# An antibody Fv against an acidic face of acyl carrier protein

A glutamate, flanked by two more near the end of a helix, stands out on this face of the acyl carrier protein (ACP) from Mycoplasmatota. Leucine and valine side chains lie exposed beside it. Every structure and binding effect described here was predicted by computer, and none was measured at the bench.

The target sequence: MENVKAKIIENFTRLARKKVVETDVVKDLKIDSLDLAEIIVLAEEEFNISISDQELMQIVTVQDVVDLVLSKV

The starting Fv: VH: EVKLVESGGGLVQPGGSLRLACATSGFNFNKYSMSWVRQPPGKALEWLGFISDKKSGETTEYSASVKGRFTISRDNSQSSLYLQMNTLRAEDSATYYCARISREPLTIMRYWGQGTLVTVSA VL: DIVMTQSPSSLAVSAGEKVTMNCKSSQSLYNSNYKRNSLAWYQQKPGQSPKLLIYWASTQFSGVPDRFTGSGSGTDFALTISSVQAEDLAVYYCKQSYNLHTFGGGTKLEIK

A model of the two together, with the target as the first chain:
Amino acid sequence: MENVKAKIIENFTRLARKKVVETDVVKDLKIDSLDLAEIIVLAEEEFNISISDQELMQIVTVQDVVDLVLSKV
Amino acid sequence: EVKLVESGGGLVQPGGSLRLACATSGFNFNKYSMSWVRQPPGKALEWLGFISDKKSGETTEYSASVKGRFTISRDNSQSSLYLQMNTLRAEDSATYYCARISREPLTIMRYWGQGTLVTVSA
Amino acid sequence: DIVMTQSPSSLAVSAGEKVTMNCKSSQSLYNSNYKRNSLAWYQQKPGQSPKLLIYWASTQFSGVPDRFTGSGSGTDFALTISSVQAEDLAVYYCKQSYNLHTFGGGTKLEIK
Repeated sequence: MENVKAKIIENFTRLARKKVVETDVVKDLKIDSLDLAEIIVLAEEEFNISISDQELMQIVTVQDVVDLVLSKV
Repeated sequence: EVKLVESGGGLVQPGGSLRLACATSGFNFNKYSMSWVRQPPGKALEWLGFISDKKSGETTEYSASVKGRFTISRDNSQSSLYLQMNTLRAEDSATYYCARISREPLTIMRYWGQGTLVTVSA
Repeated sequence: DIVMTQSPSSLAVSAGEKVTMNCKSSQSLYNSNYKRNSLAWYQQKPGQSPKLLIYWASTQFSGVPDRFTGSGSGTDFALTISSVQAEDLAVYYCKQSYNLHTFGGGTKLEIK
């Protein structure tokens, strides 16, 4: 649980090049669609899960990514 | 968690055929492209080919070294990957690995099986 | 076909030393759609399956020690280990994924 959140925030922080918290809106982090795709594929590989395009479309905040990953582990 | 287990290796004579299997578990097999990679004893890794995920049509691509002799297939209902090897030669002696290919854009091979040994010898 | 050439084929160093190994491709691996070089580095310890270290030429995969860094672009790439440790005994492979997949010939690292 805490490992999942920490790793996801770490990846968002690396790509956004600024401090990221779970309540941040992904769109406001100024990361492009390739950066988000990288984060999602890393989560799939790290946590052994599969995330659908439909699930991706419902992401608004960093916490939404964390919750989505947690729902699948 | 993610498990890939190759089987079907063994001793075979030149010109013979062998079918390898890779049983997978712990992930949604249908969503992933899968690859075969071999390694002759003491030699480098050699990519052999892949088969794309179900949605992408399960299309195959092969390295020049095995095209026409090897066929990759998958059974999505059994979460299994196969390598049919025909017209085997001594240079095909190797450990054969299966690997999962991550989705675009990364296309990395994080998960590998333990390998199965194929020996082609008279 | 893309040819991947690694050098040196082998080397031996003392623990704590810095090593750099090279990987050269016969054509550019820069993918303009992704704006990334489709080059990865794998570590294979004796008796084990390969393990991913670096993707996109220079991005460390999760859990990989900071001493492993990837560099380069286009056709010339390098893997650097800043302070080699005993557990780094392995063969290191580069792999292109620009067009299908191709491994390099490997660089065997031994610890004196």

Binder residues are marked HC (heavy chain) or LC (light chain), and unmarked residues belong to ACP. Numbering is sequential along each chain, not by an antibody scheme. Each design was built on, and compared with, the best design so far.

## 1. HC R100I and R103H

In CDR-H3, HC Arg100 formed a salt bridge with Glu45, the central glutamate, and HC Arg103 formed one with Glu44. Together, R100I and R103H made the binder bind worse in the prediction. No reliable pose emerged. Isoleucine is uncharged and histidine mostly so, which probably left the glutamates short of partners.

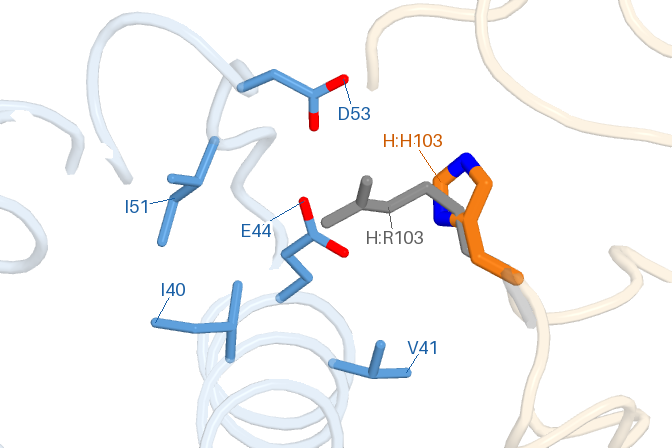
HC R103H laid onto the earlier pose near Val41, Glu44 and Asp53, with the old side chain gray, the new one orange and target residues blue. In every panel, a dashed line is a polar contact in that particular model; the description keeps to bonds found in a majority of the models.

## 2. HC K55G and LC Y55E

HC Lys55 grazed Asp53, while the framework residue LC Tyr55 hydrogen-bonded to Glu38 and lay against it and Leu42. The two mutations greatly decreased predicted affinity. The complex could not be placed with confidence. A carboxylate facing Glu38 was a plausible cause, although the lost lysine may have contributed.

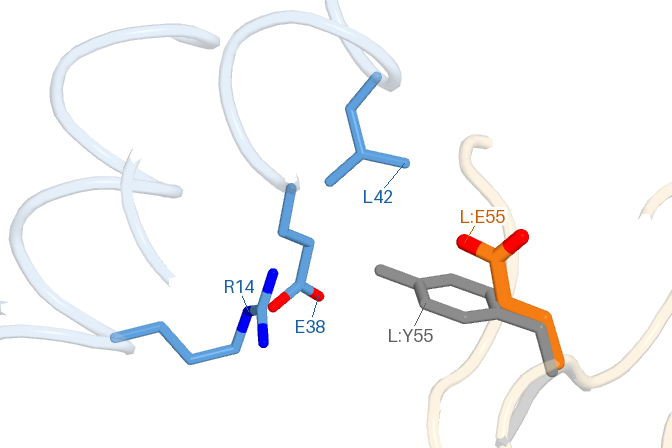
LC Y55E laid onto the earlier pose, with Arg14, Glu38 and Leu42.

## 3. HC R103V and LC Y55L

HC Arg103 paired with Glu44, and LC Tyr55 met Glu38 and Leu42. With R103V and Y55L, the modelled complex seemed more loosely bound. Its geometry was uncertain. Neither new side chain can hydrogen-bond to a glutamate, so either loss could have mattered.

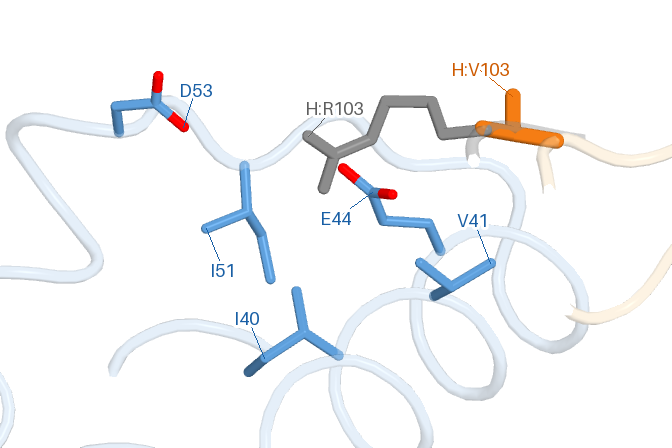
HC R103V near Val41, Glu44 and Asp53.

## 4. HC R100Y and Y111L

Both original residues engaged Glu45, HC Arg100 through its charge and HC Tyr111 through a hydrogen bond to the backbone. The computed effect of R100Y and Y111L was a looser hold. No dependable pose was found, perhaps because Glu45 lost both kinds of support at once.

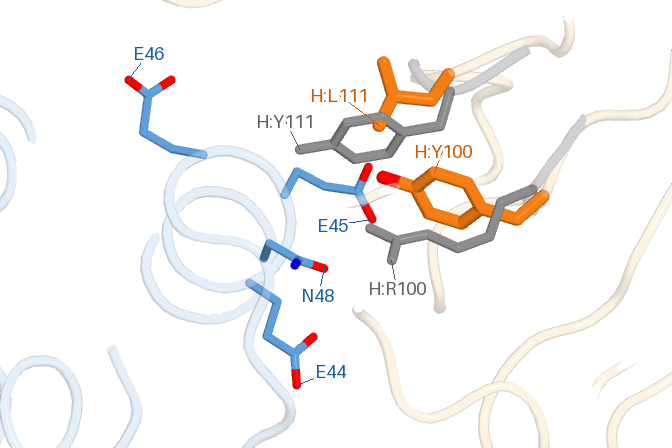
HC R100Y and Y111L laid onto the earlier pose, around Glu45 and Asn48.

## 5. HC Y32E and L106I

HC Tyr32, in CDR-H1, brushed Glu44, Glu45, Ile49 and Ser50, while HC Leu106 rested on Glu38, Val41 and Leu42. Y32E with L106I was predicted to be about neutral for binding. The isoleucine kept the same partners. HC Glu32 hydrogen-bonded to Ser50 but sat near the like charge of Glu45, effects that may have cancelled. The starting design remained the best.

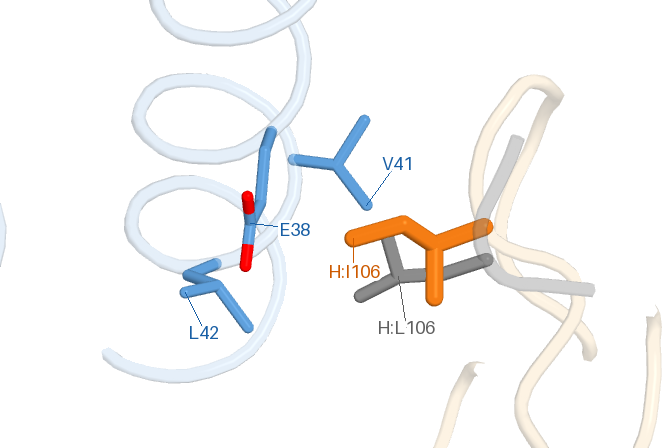
HC L106I against Glu38, Val41 and Leu42.

## 6. HC R103K

Here only HC Arg103, the partner of Glu44, was replaced. The R103K variant was predicted to bind about equally well. Lysine preserved the salt bridge, suggesting that the guanidinium group offered nothing special in this setting.

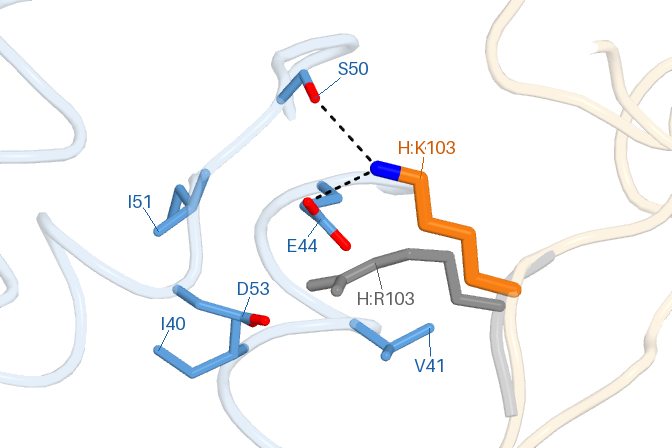
HC R103K with Glu44, Ile51 and Asp53.

## 7. HC R100V and Y111N

These mutations again replaced HC Arg100 and HC Tyr111, which held the side chain and backbone of Glu45. They made the modelled binder bind far worse. No trustworthy arrangement was obtained. Every design lacking HC Arg100 had now lost ground, pointing to its salt bridge, though it was never mutated alone.

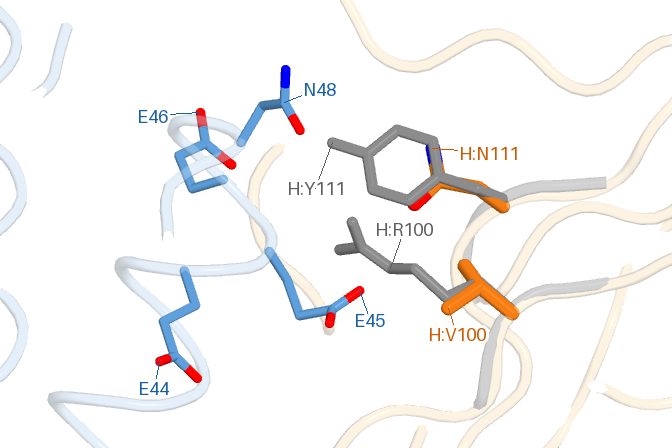
HC R100V and Y111N laid onto the earlier pose, around Glu45 and Asn48.

## 8. HC R103A and LC Y34F

HC Arg103 bridged to Glu44, and LC Tyr34, in CDR-L1, leaned on Leu34. R103A and Y34F left predicted affinity essentially unaltered. Phenylalanine still met Leu34, so the hydroxyl seemed dispensable. Alanine only skimmed Val41, but HC Lys31 took up a salt bridge with Glu44. That substitute may explain why the arginine could be spared, and it shifted suspicion in designs 1 and 3 toward the accompanying mutations.

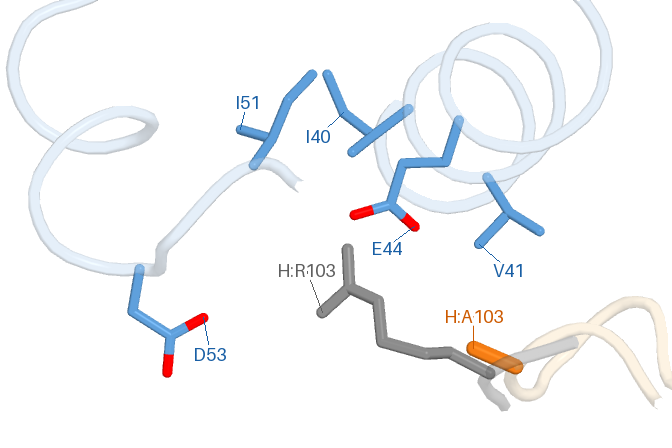
HC R103A near Val41 and Glu44.

## 9. HC Y111W and LC Y34W

HC Tyr111 bonded to the Glu45 backbone, and LC Tyr34 covered Leu34. With tryptophan at both positions, the computed complex seemed about as tightly bound. LC Trp34 kept its nonpolar contact, while HC Trp111 lost the hydrogen bond and scarcely reached Glu45. That bond was apparently not essential.

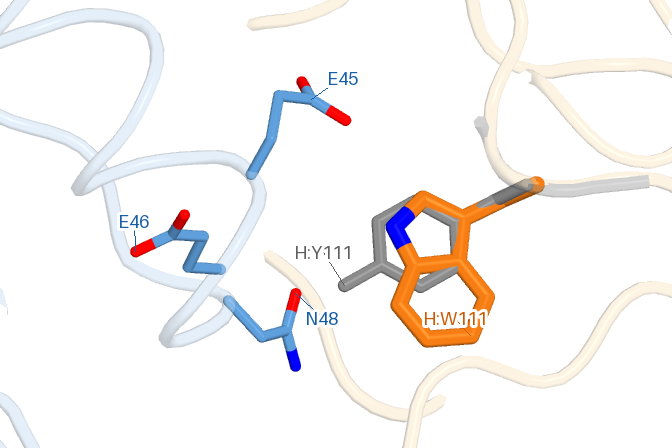
HC Y111W beside Glu45, Glu46 and Asn48.

## 10. HC F27L and P105E

HC Phe27 lay at the margin of Asn48, and HC Pro105 sat against Leu34 and Ala37. The predicted result of F27L and P105E was a looser hold. The pose was unresolved. Glutamate would suit this nonpolar spot poorly, although losing the phenylalanine might also have disturbed CDR-H1.

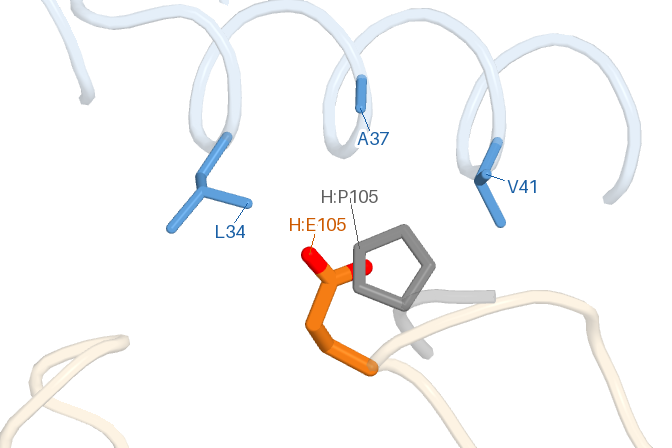
HC P105E near Leu34, Ala37 and Val41.

## 11. LC Y34M and W56H

LC Tyr34 contacted Leu34, and LC Trp56, in CDR-L2, lay against Glu38. Y34M with W56H was computed to be strongly unfavorable for binding. No convincing pose formed. Since other aromatic rings had served at LC position 34, the loss of broad, flat surfaces was a reasonable explanation, without singling out either mutation.

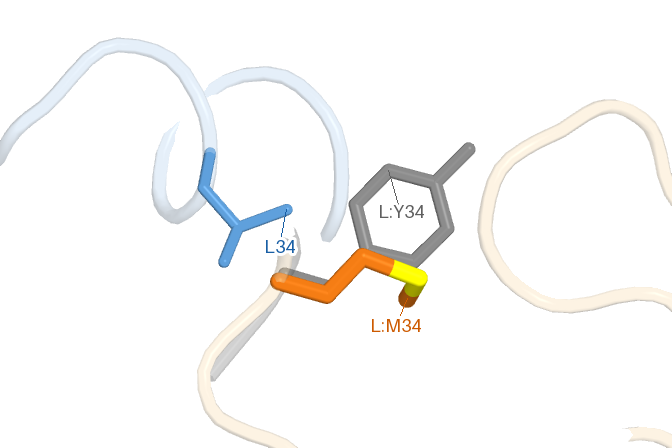
LC Y34M laid onto the earlier pose, beside Leu34.

## 12. HC P105L and LC F61E

HC Pro105 fitted against Leu34 and Ala37, and LC Phe61 against Leu42. The P105L, F61E variant was expected to bind far worse. Its placement was unreliable. Glutamate would bring charge to a leucine contact on an already acidic face, and removing the proline may have reshaped CDR-H3.

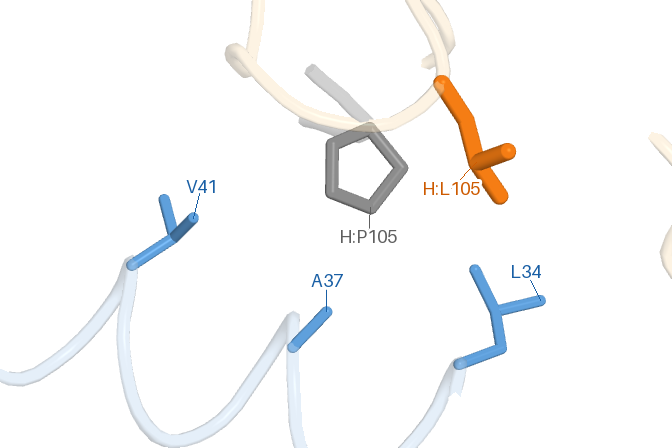
HC P105L near Leu34, Ala37 and Val41.

## 13. LC S38A and Q60R

Neither LC Ser38, in CDR-L1, nor LC Gln60, in CDR-L2, made lasting contact with ACP. S38A and Q60R made the binder bind better in the model, and this became the best design so far. The new side chains also stayed clear of the target, while HC Lys31 came to rest on Ser50. The contacts did not explain the gain, though added positive charge may have helped at a distance.

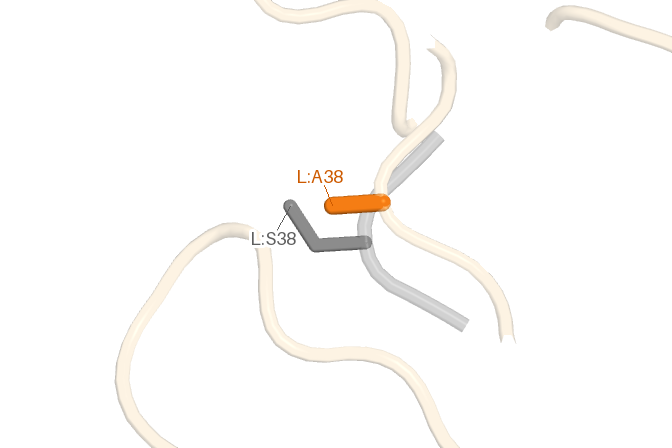
LC S38A, with no target residue close enough to be drawn.

## 14. HC R103L and LC S62N

HC Arg103 paired with Glu44, and LC Ser62, in CDR-L2, had been hydrogen-bonded to Lys7 and Glu46 since the start. R103L and S62N sharply decreased computed affinity. No credible pose remained. Because alanine had been tolerated at HC position 103, lost charge seemed an incomplete explanation; the bulk of leucine or the larger asparagine may have fitted badly.

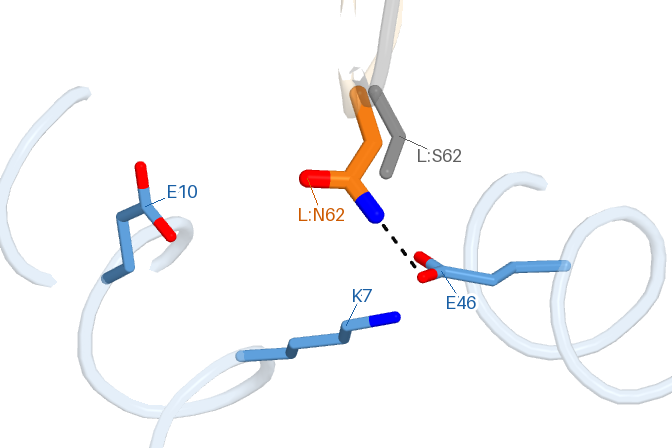
LC S62N with Lys7, Glu10 and Glu46.

## 15. HC Y32R

HC Tyr32 only grazed Glu44, Glu45, Ile49 and Ser50. With Y32R, the predicted complex seemed more tightly bound, and the mutation was carried forward with LC S38A and Q60R. The arginine formed a salt bridge with Glu45 and hydrogen-bonded to the backbones of Glu44 and Ile49. HC Arg103 also gained bonds to Asp53 and the Ile51 backbone.

This mutation stood alone, so the gain was its own. Carbonyl oxygens at a helix end often lack partners, and a long, positive donor could probably satisfy them and the carboxylate together, as neither tyrosine nor glutamate had.

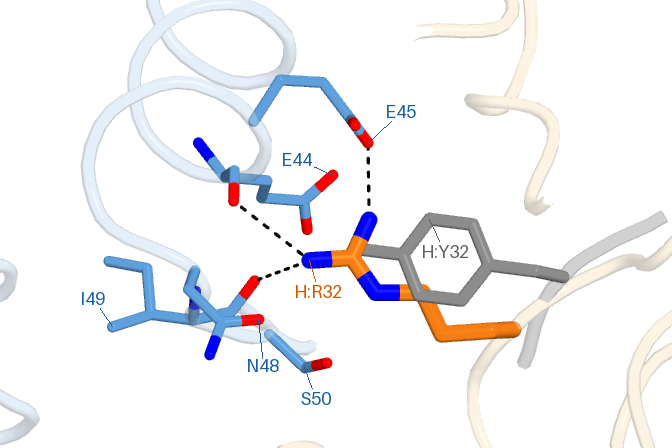
HC Y32R among Glu44, Glu45, Ile49 and Ser50.

## 16. HC L106I and LC S62T

HC Leu106 lay on Glu38, Val41 and Leu42, while LC Ser62 bonded to Lys7 and touched Glu46. The modelled effect of L106I and S62T was a much looser hold. The binder shifted: HC Ile106 now met Ser33 and Leu34, and LC Thr62 bonded to Asp32 and Asp35. As L106I had been tolerated in design 5, the branched threonine was the likelier cause, though the background also differed.

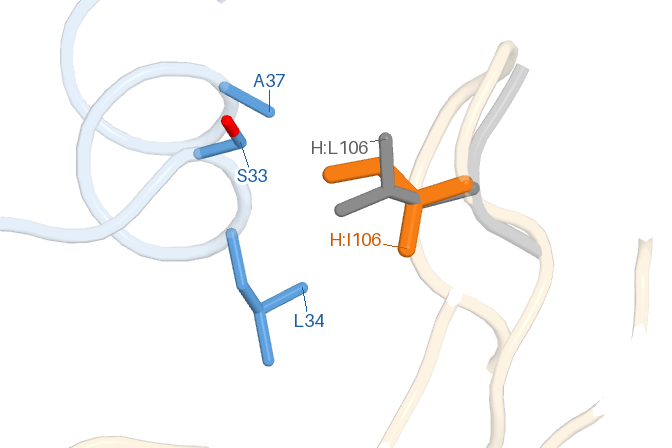
HC L106I near Ser33, Leu34 and Ala37, with the old binder laid onto the new pose.

## 17. HC N30S and E104P

HC Asn30 had no persistent contact, and HC Glu104 just reached Val41. N30S with E104P was predicted to be favorable for binding, and both joined the best design so far. Serine stayed off the target and proline only brushed Val41, but LC Arg36 and LC Trp56 gained contact with Leu34. Removing a negative charge or stiffening CDR-H3 may have helped, although a role for N30S could not be excluded.

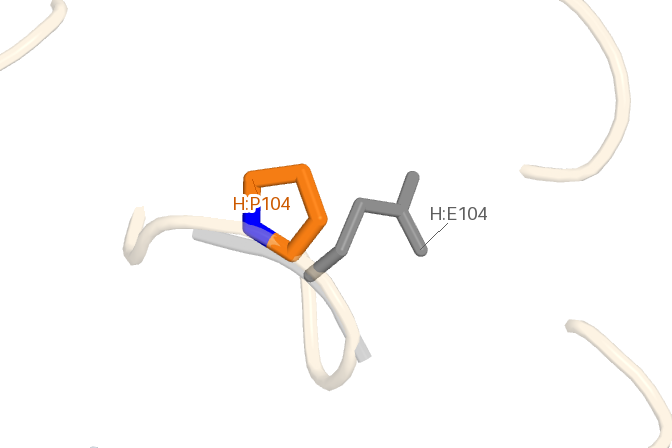
HC E104P, with no target residue close enough to be drawn.

## 18. HC S102A and R103K

HC Ser102 lay against Glu45, and HC Arg103 now engaged Glu44, Asp53 and the Ile51 backbone. The S102A, R103K variant bound worse, according to the model. Alanine still met Glu45. Lysine kept Glu44 and touched Val41 but lost Asp53 and Ile51, and LC Arg36 and LC Trp56 left Leu34. Lysine had sufficed in design 6, but probably could not span this wider network. The alanine's share was unknown.

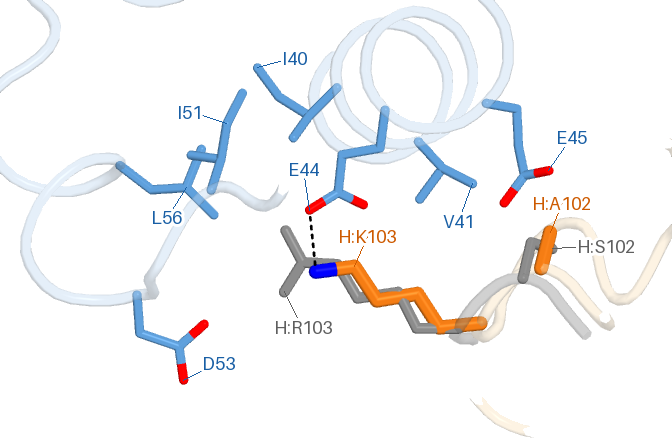
HC R103K and S102A with Val41, Glu44, Glu45, Ile51 and Asp53.

## What ACP asks of a binder

The overall best was design 17, carrying HC N30S, Y32R and E104P with LC S38A and Q60R. It was predicted to bind far better than the start, with a confidently modelled interface.

Its sequence: VH: EVKLVESGGGLVQPGGSLRLACATSGFNFSKRSMSWVRQPPGKALEWLGFISDKKSGETTEYSASVKGRFTISRDNSQSSLYLQMNTLRAEDSATYYCARISRPPLTIMRYWGQGTLVTVSA VL: DIVMTQSPSSLAVSAGEKVTMNCKSSQSLYNSNYKRNALAWYQQKPGQSPKLLIYWASTRFSGVPDRFTGSGSGTDFALTISSVQAEDLAVYYCKQSYNLHTFGGGTKLEIK

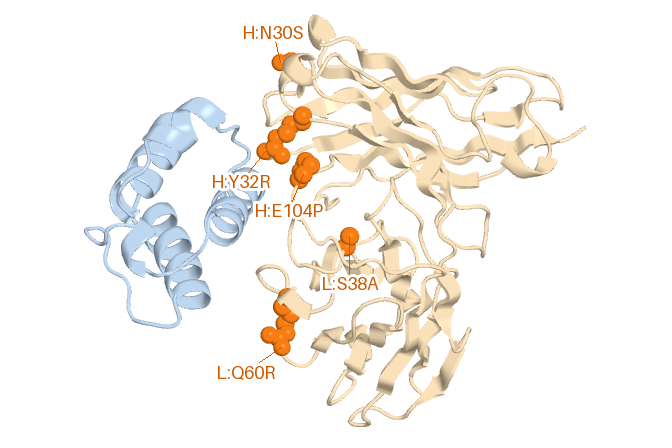
The final complex, with the target pale blue, the binder pale orange and side chains that differ from the start as orange spheres.

The predictions favored positive hydrogen-bond donors around Glu44, Glu45 and the adjoining loop. Arginine at HC position 32 had the most direct support. Arginine also seemed preferable at HC 100, facing Glu45 and Asn48, and at HC 103 once it reached Ile51 and Asp53. HC Arg110 and LC Arg36 paired with Glu46 and Asp35.

Along Leu34, Ala37, Glu38, Val41 and Leu42, they favored nonpolar and aromatic cover from HC Pro105, HC Leu106, LC Tyr55, LC Trp56 and LC Phe61, with any of the tested aromatic rings at LC 34. A small serine suited LC 62, beside Lys7.

They argued against placing carboxylates on that patch, removing its rings, enlarging LC Ser62 or stripping the charge from HC 100. These cautions all came from paired mutations, so they were less certain for any one position.